The target was the 50S ribosomal protein L7ae from Bacillaceae, a member of a family of RNA-binding proteins.

Its sequence: MTQKQLNLLGLMQRAGRLTTGEELVVKSVQSGKAAAVVLAEDAGDAVKKKVTDKCRYYNVPVVQAGSREDLGAAVGKEMRVTLAILDEGFAKAFLKLSEGQESS

The binder was a helical minibinder of 91 residues, which started as: SDEEEEDELFELAMRIIALADKVLPDPTELIKEIASVLLKILKKFPSMSSRKRQKFFKILREMISALKKGDPNVKKDMKKYLKKLKKKLKQ

Predicted complex (target, then binder):
Amino acid sequence: MTQKQLNLLGLMQRAGRLTTGEELVVKSVQSGKAAAVVLAEDAGDAVKKKVTDKCRYYNVPVVQAGSREDLGAAVGKEMRVTLAILDEGFAKAFLKLSEGQESS
Amino acid sequence: SDEEEEDELFELAMRIIALADKVLPDPTELIKEIASVLLKILKKFPSMSSRKRQKFFKILREMISALKKGDPNVKKDMKKYLKKLKKKLKQ
Repeated sequence: MTQKQLNLLGLMQRAGRLTTGEELVVKSVQSGKAAAVVLAEDAGDAVKKKVTDKCRYYNVPVVQAGSREDLGAAVGKEMRVTLAILDEGFAKAFLKLSEGQESS
Repeated sequence: SDEEEEDELFELAMRIIALADKVLPDPTELIKEIASVLLKILKKFPSMSSRKRQKFFKILREMISALKKGDPNVKKDMKKYLKKLKKKLKQ
């Protein structure tokens, strides 16, 4: 995960535009509040599958980016396996940074 | 140089948040407002003219300077800078 991606997540957290925690992220996807979901690259396979399947079902973009430590640091926590971005404009901005990192 | 200016914007934004966390006496509500305005600037930055970008940089650098001083009026100063930033975003 790039420093720009980490900084953008940190700003979103401070602005109240992120949700974190697997259960809360899934709830935000199901309720239509999540505009995108970020999964840590080193999250367990079961968690990745569960979250990815939920996002697919509800048509919410999901991207794997960073480690659990990266996501935790971005939100001022120890480790986080997943985050939900609650604003479409900011979700598009984050996804754009992720595309610039890797596209295939 | 658009990439360099975007990098500078991110750097200034993160410095402002870090300093505000450290210096402001009641950081929760004010820092949330500062972060929200910084995000709006970041979102609109690619479409801004070079002249408008430089005006935002000036205000952000003044915010950093005020936070580094840490005068008793810093909370009032941050609210004043936020008003300036919001006005500039509408122009």

The site on the target was mostly helical. One stretch supplied K4, N7, L8, L11, M12, R14 and A15, followed by G16 in a loop, and another supplied G89, F90 and A93. So we had a hydrophobic patch with positive charges at its edges. All the structures here, and every gain or loss in binding, came from prediction, with nothing measured.

At the start, the binder's first helix formed salt bridges from E6 and D7 to target K4 and from D21 to target R14, with F10, M14 and I17 lying between them. Its second helix contributed K32, A35, L38, L39 and K43. Each variant was built on the best design so far and compared with it. We'll call that design the reference.

## Variant 1: I17E

We began with I17E, on the binder's first helix, and predicted affinity decreased. The isoleucine had rested against target L11. The glutamate still touched L11 and added a salt bridge to target R14, but binder M14 lost its contact with L11, and binder F10 its contact with N7. The new charge pair probably could not pay for looser packing along the helix. The starting design remained the reference.

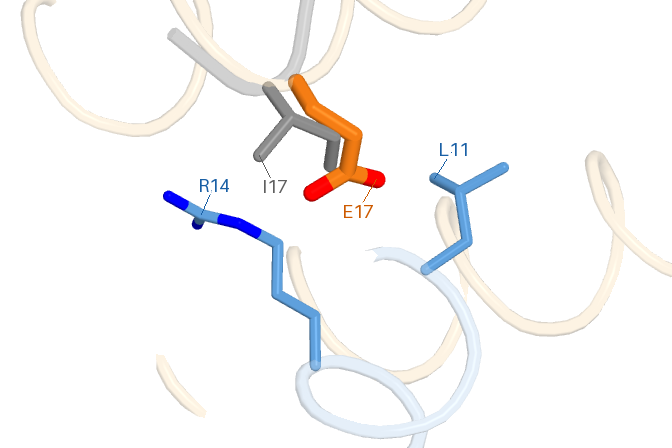
Binder mutation I17E near target L11 and R14, with the old side chain in gray, the new one in orange and target residues in blue. Only one of the repeated predictions is pictured each time, with dashes for its possible hydrogen bonds; the text goes by what most predictions agree on, which may be fewer bonds.

## Variant 2: F10M and K86R

Next came F10M together with K86R, and the pair ranked higher. On the first helix, F10 had lain against target K4, N7 and L8, whereas the methionine kept only N7. Position 86, on the binder's fourth helix, made no lasting target contact as either lysine or arginine. A flexible methionine may have settled in more easily than a rigid ring, but the contacts did not explain the gain, and neither mutation was tested alone. Both entered the reference.

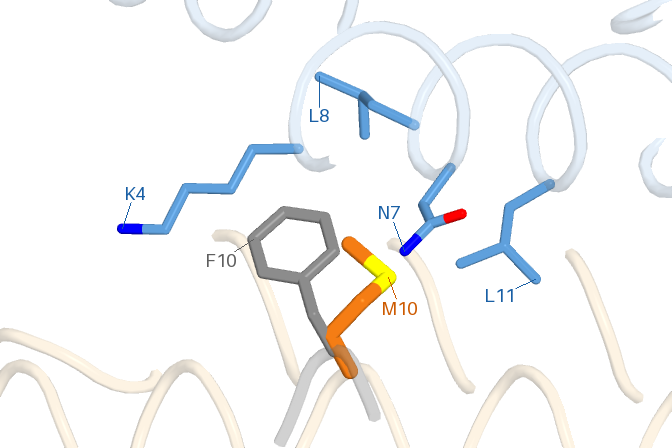
F10M on the binder, with target K4, N7, L8 and L11.

## Variant 3: D21P and A35S

With D21P and A35S, predicted affinity fell sharply. Binder D21 had formed a salt bridge with target R14, which the proline only grazed. On the second helix, serine sat against R14 and A15 as the alanine had, and the backbone of binder I17 gained a hydrogen bond to R14. Proline removes the charge and tends to disrupt helices, so it is a plausible culprit, though the serine may have contributed. Neither was kept.

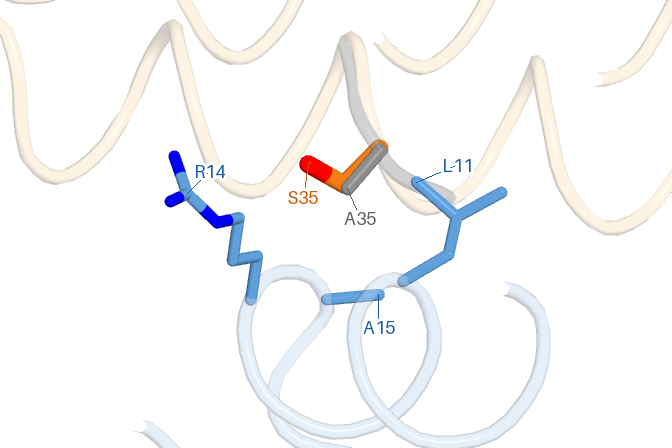
A35S on the binder, with target L11, R14 and A15.

## Variant 4: A35R

A35R made the binder far less likely to bind, by the model. The alanine had nestled against target R14 and A15, and with arginine there the binder could no longer be placed reliably. A long side chain probably had no room, and this one also brought a positive charge toward R14. The alanine stayed.

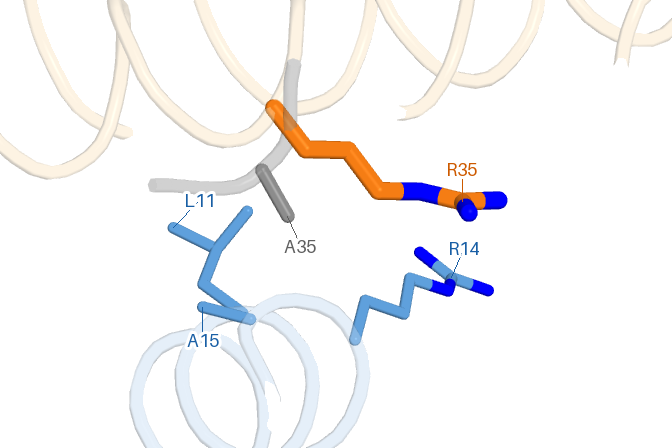
Binder position 35 changed from alanine to arginine, beside target L11, R14 and A15.

## Variant 5: A35E

The opposite charge, A35E, also had a strongly negative predicted effect. Glutamate might in principle have paired with target R14, yet the alanine's close fit against R14 and A15 again gave way to an uncertain binding position. Since both charges fared so poorly, limited space looked like the better explanation. The reference was unchanged.

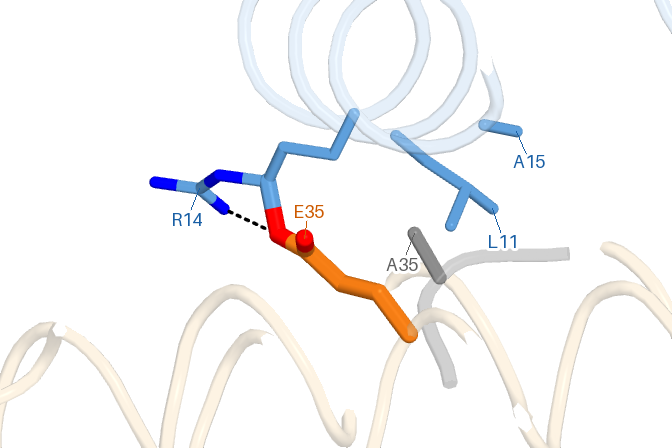
Target L11, R14 and A15 around the binder's A35E mutation.

## Variant 6: E6Q and K32H

The combination of E6Q and K32H ranked lower. In the reference, binder E6 only brushed target K4, and the glutamine made no consistent contact. On the second helix, histidine preserved the lysine's contact with target A15 and added a hydrogen bond to its backbone. The contacts offered no clear reason for the decline, and we could not assign it to either mutation. Both were dropped.

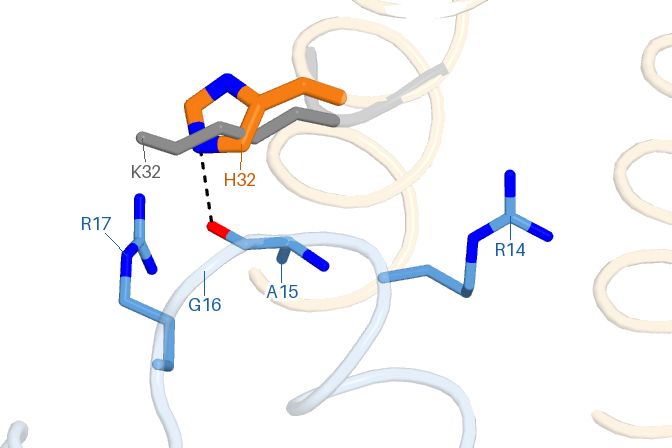
K32H on the binder, with target R14, A15, G16 and R17.

## Variant 7: D21K and S36G

When D21K was paired with S36G, predicted affinity decreased greatly. The lysine still lay against target R14, but a salt bridge had become a meeting of like charges. Binder S36 had lightly touched target A15 and R17, and glycine retained only the faint contact with A15. Repulsion is a likely cause, although glycine may also have weakened the second helix. The reference kept D21 and S36.

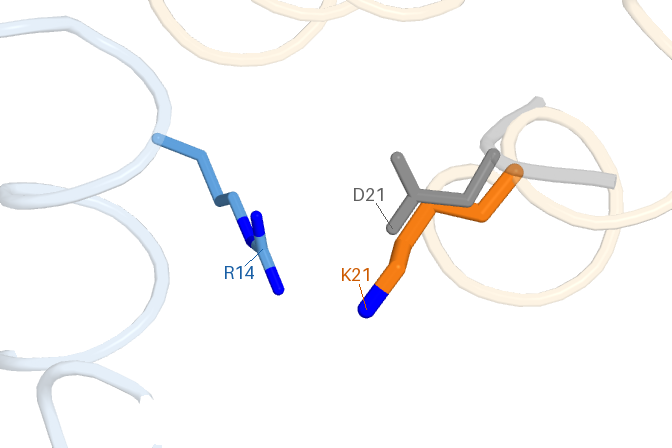
The binder's D21K mutation beside target R14.

## Variant 8: M14T

For M14T, the predicted effect was negative. From the first helix, the methionine had reached target N7 and L11, while the threonine scarcely reached N7. Threonine is short, polar and branched near the backbone, so it probably covered this surface less well and suited the helix less. We stayed with methionine.

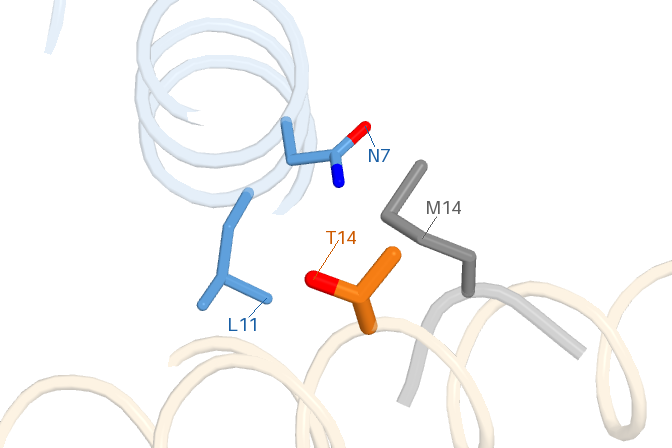
M14T on the binder, with target N7 and L11.

## Variant 9: E6K

E6K left predicted affinity about the same. The glutamate had only a marginal contact with target K4, and the lysine had no persistent contact at all. That even a charge reversal mattered so little suggested that binder position 6 was peripheral in this reference. The mutation was not carried forward.

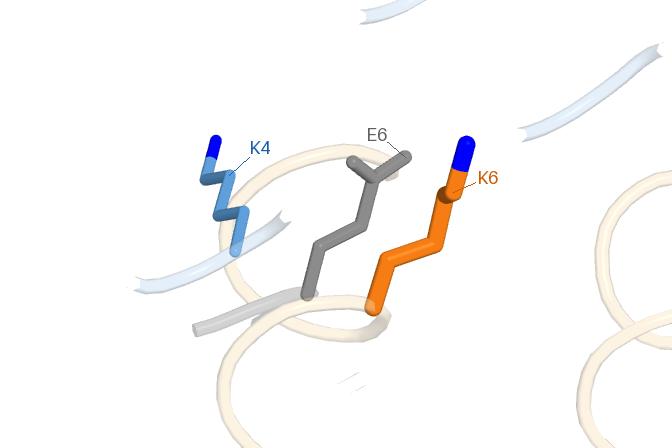
Binder mutation E6K near target K4.

## Variant 10: I31D

With I31D, on the second helix, the binder was less likely to bind, by the model. The isoleucine had just grazed target R14, and the aspartate formed no stable contact with it or any other target residue. Farther along, binder K43 gained a salt bridge to target D87. These contacts did not account for the loss. Perhaps isoleucine supported the binder's own fold, a job for which aspartate is poorly suited. I31 was retained.

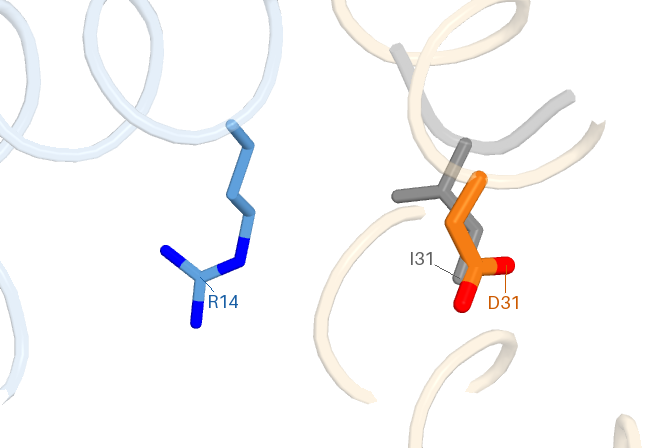
I31D on the binder, with target R14.

## Variant 11: L42Y

Then came L42Y, also on the second helix, and predicted affinity rose. The leucine had made only glancing contact with target L11, whereas the tyrosine rested against target L8. The longer aromatic side chain seemed to cover a part of the hydrophobic patch that leucine had left unused. This variant became the reference.

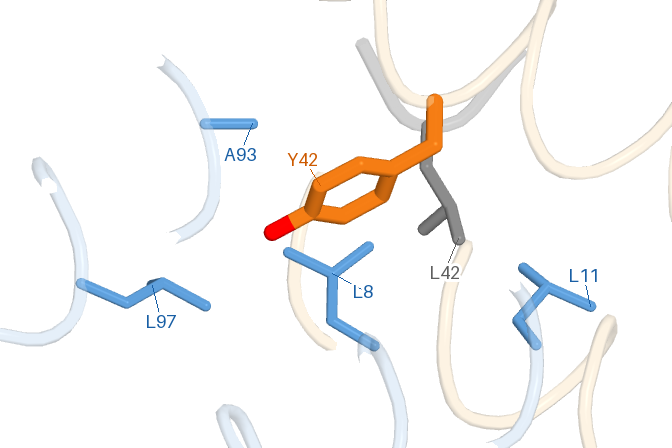
L42Y on the binder, with target L8, L11, A93 and L97.

## Variant 12: Y42F

Y42F, which removed just the hydroxyl group, ranked lower. The phenylalanine lay against target L11 instead of L8, and binder M10 lost a contact it had by then made with L11. So an aromatic ring alone did not reproduce the tyrosine's fit. The hydroxyl may have helped orient the ring toward L8, though no hydrogen bond to the target was evident. Tyrosine stayed.

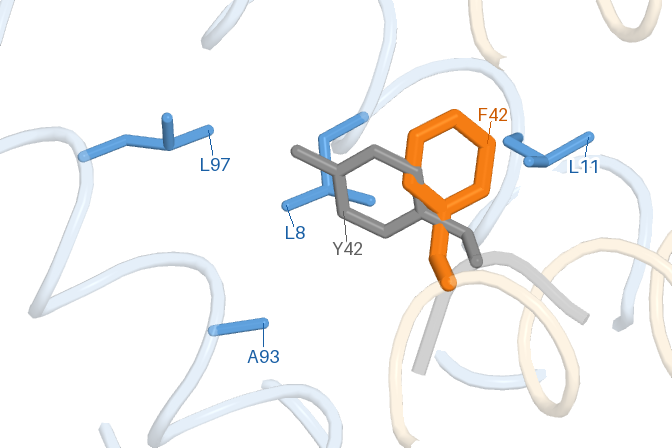
Binder position 42 changed from tyrosine to phenylalanine, near target L8, L11, A93 and L97.

## Variant 13: M14R and Y42K

Combining M14R with Y42K produced a large fall in predicted affinity. Binder M14 had lain against target N7, which the arginine hardly touched. The lysine gave up the tyrosine's contact with L8 and found no lasting replacement. Both mutations put positive charge beside a hydrophobic patch with basic edges, so either could have done damage. Neither was adopted.

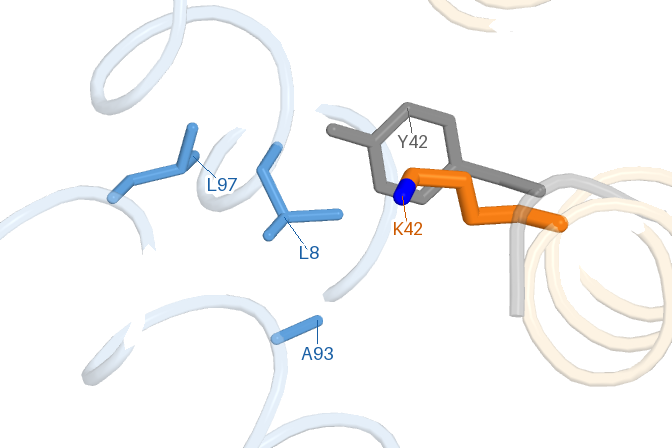
Y42K on the binder, with target L8, A93 and L97.

## Variant 14: K32I and L39F

K32I with L39F ranked far lower. Binder K32 had touched target A15, and L39 had fitted among target L11, M12 and F90, spanning both stretches of the site. The variant had no dependable placement, so we had no new contacts to read. A rigid phenylalanine may have crowded the leucine's space, but the isoleucine could not be ruled out. The reference stood.

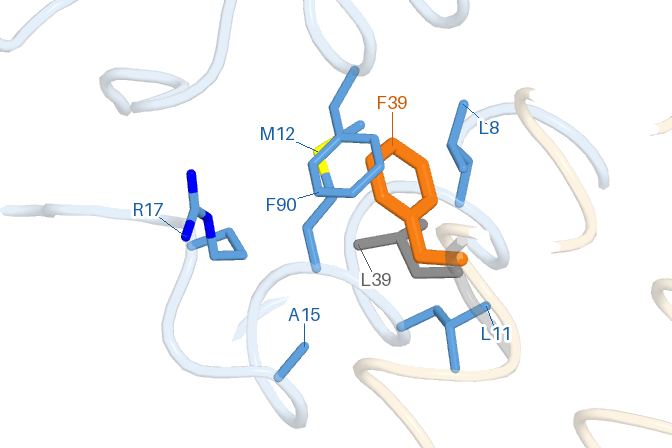
L39F laid onto the earlier design's pose, with target L8, L11, M12, A15, R17 and F90.

## Variant 15: A35E and S36K

A35E returned, this time with S36K, and the predicted effect was strongly negative. Binder A35 had sat against target R14 and A15, with S36 just brushing A15. After the changes, the model could not settle on how the proteins met. A35E had done the same alone in an earlier reference, so it was probably sufficient here, and the lysine offered no rescue. Both were discarded.

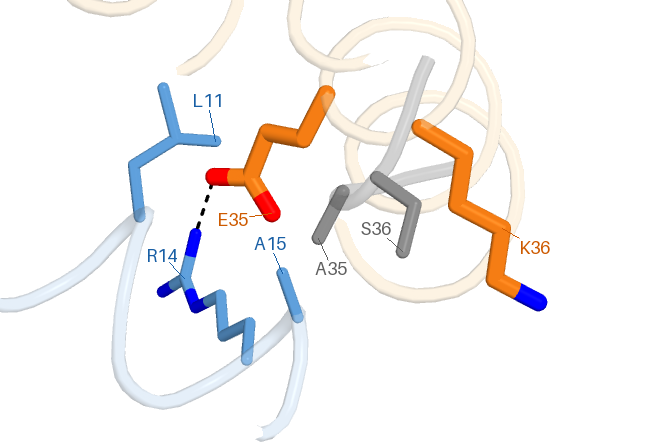
A35E and S36K on the binder, with target L11, R14 and A15.

## Variant 16: K43V

With K43V, on the second helix, predicted affinity increased. The lysine had formed a salt bridge with target D87 while lying against G89 and F90. Valine gave up the bridge but kept G89 and F90, and binder K40 now rested on F90 too. A compact hydrophobic side chain probably suited this surface better, and an exposed salt bridge is often worth little in competition with water. V43 joined the reference.

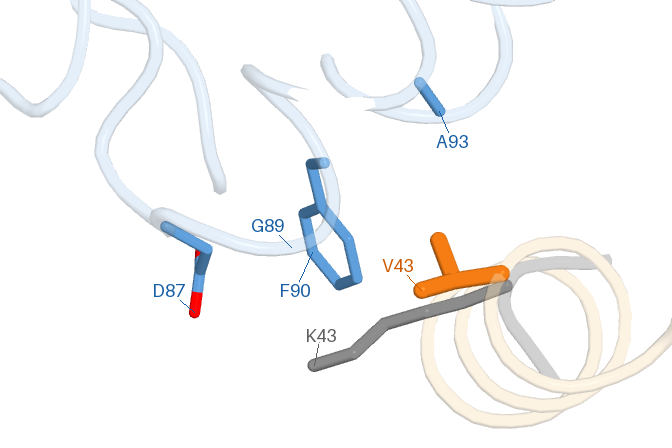
K43V on the binder, with target D87, G89, F90 and A93.

## Variant 17: A35W

A35W left the binder much less likely to bind, by the model. Where alanine had fitted against target R14 and A15, tryptophan yielded no trustworthy arrangement of the complex. An uncharged side chain had now fared as poorly as arginine and glutamate, which supported the idea that size was the obstacle. Alanine was kept.

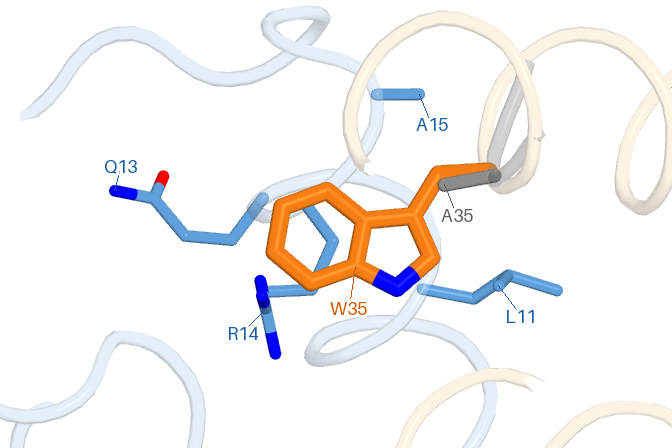
A35W laid onto the earlier design's pose, with target L11, Q13, R14 and A15.

## The design and its target

The best design overall was variant 16, carrying F10M, L42Y, K43V and K86R. It ranked far higher than the start, and its interface was predicted with confidence.

Its sequence: SDEEEEDELMELAMRIIALADKVLPDPTELIKEIASVLLKIYVKFPSMSSRKRQKFFKILREMISALKKGDPNVKKDMKKYLKKLRKKLKQ

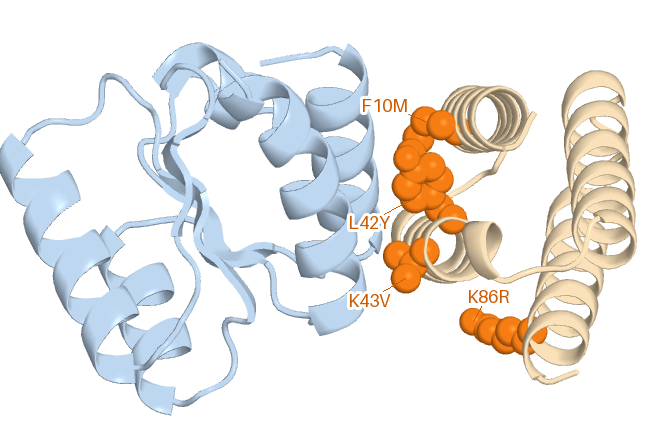
The whole final complex, with the target in pale blue, the binder in pale orange and side chains that differ from the start as orange spheres.

So what did this target want? The predictions favored hydrophobic cover over the middle of the site. On the binder's first helix, M10 lay against target N7, L8 and L11, with M14 on N7 and I17 on R14. On the second, L38 met L11, and L39 met L11, M12 and F90. Position 42 did best with tyrosine reaching L8, and position 43 with valine against G89 and F90, helped perhaps by binder K40. Position 35 appeared to need a very small side chain, with alanine fitting against target R14 and A15, and binder K32 also touching A15.

At the edges, the favored design met the target's positive charges with acids: binder E3 and D7 paired with K4, and D21 with R14. The predictions argued against bulk at 35, threonine at 14 and acids at 17 or 31. They also cast suspicion on proline or lysine at 21, positive charge at 14 or 42, and phenylalanine at 39, though those were tested only in pairs. Throughout, a new salt bridge or hydrogen bond was no guarantee of higher predicted affinity, and close, uncrowded packing seemed the better guide.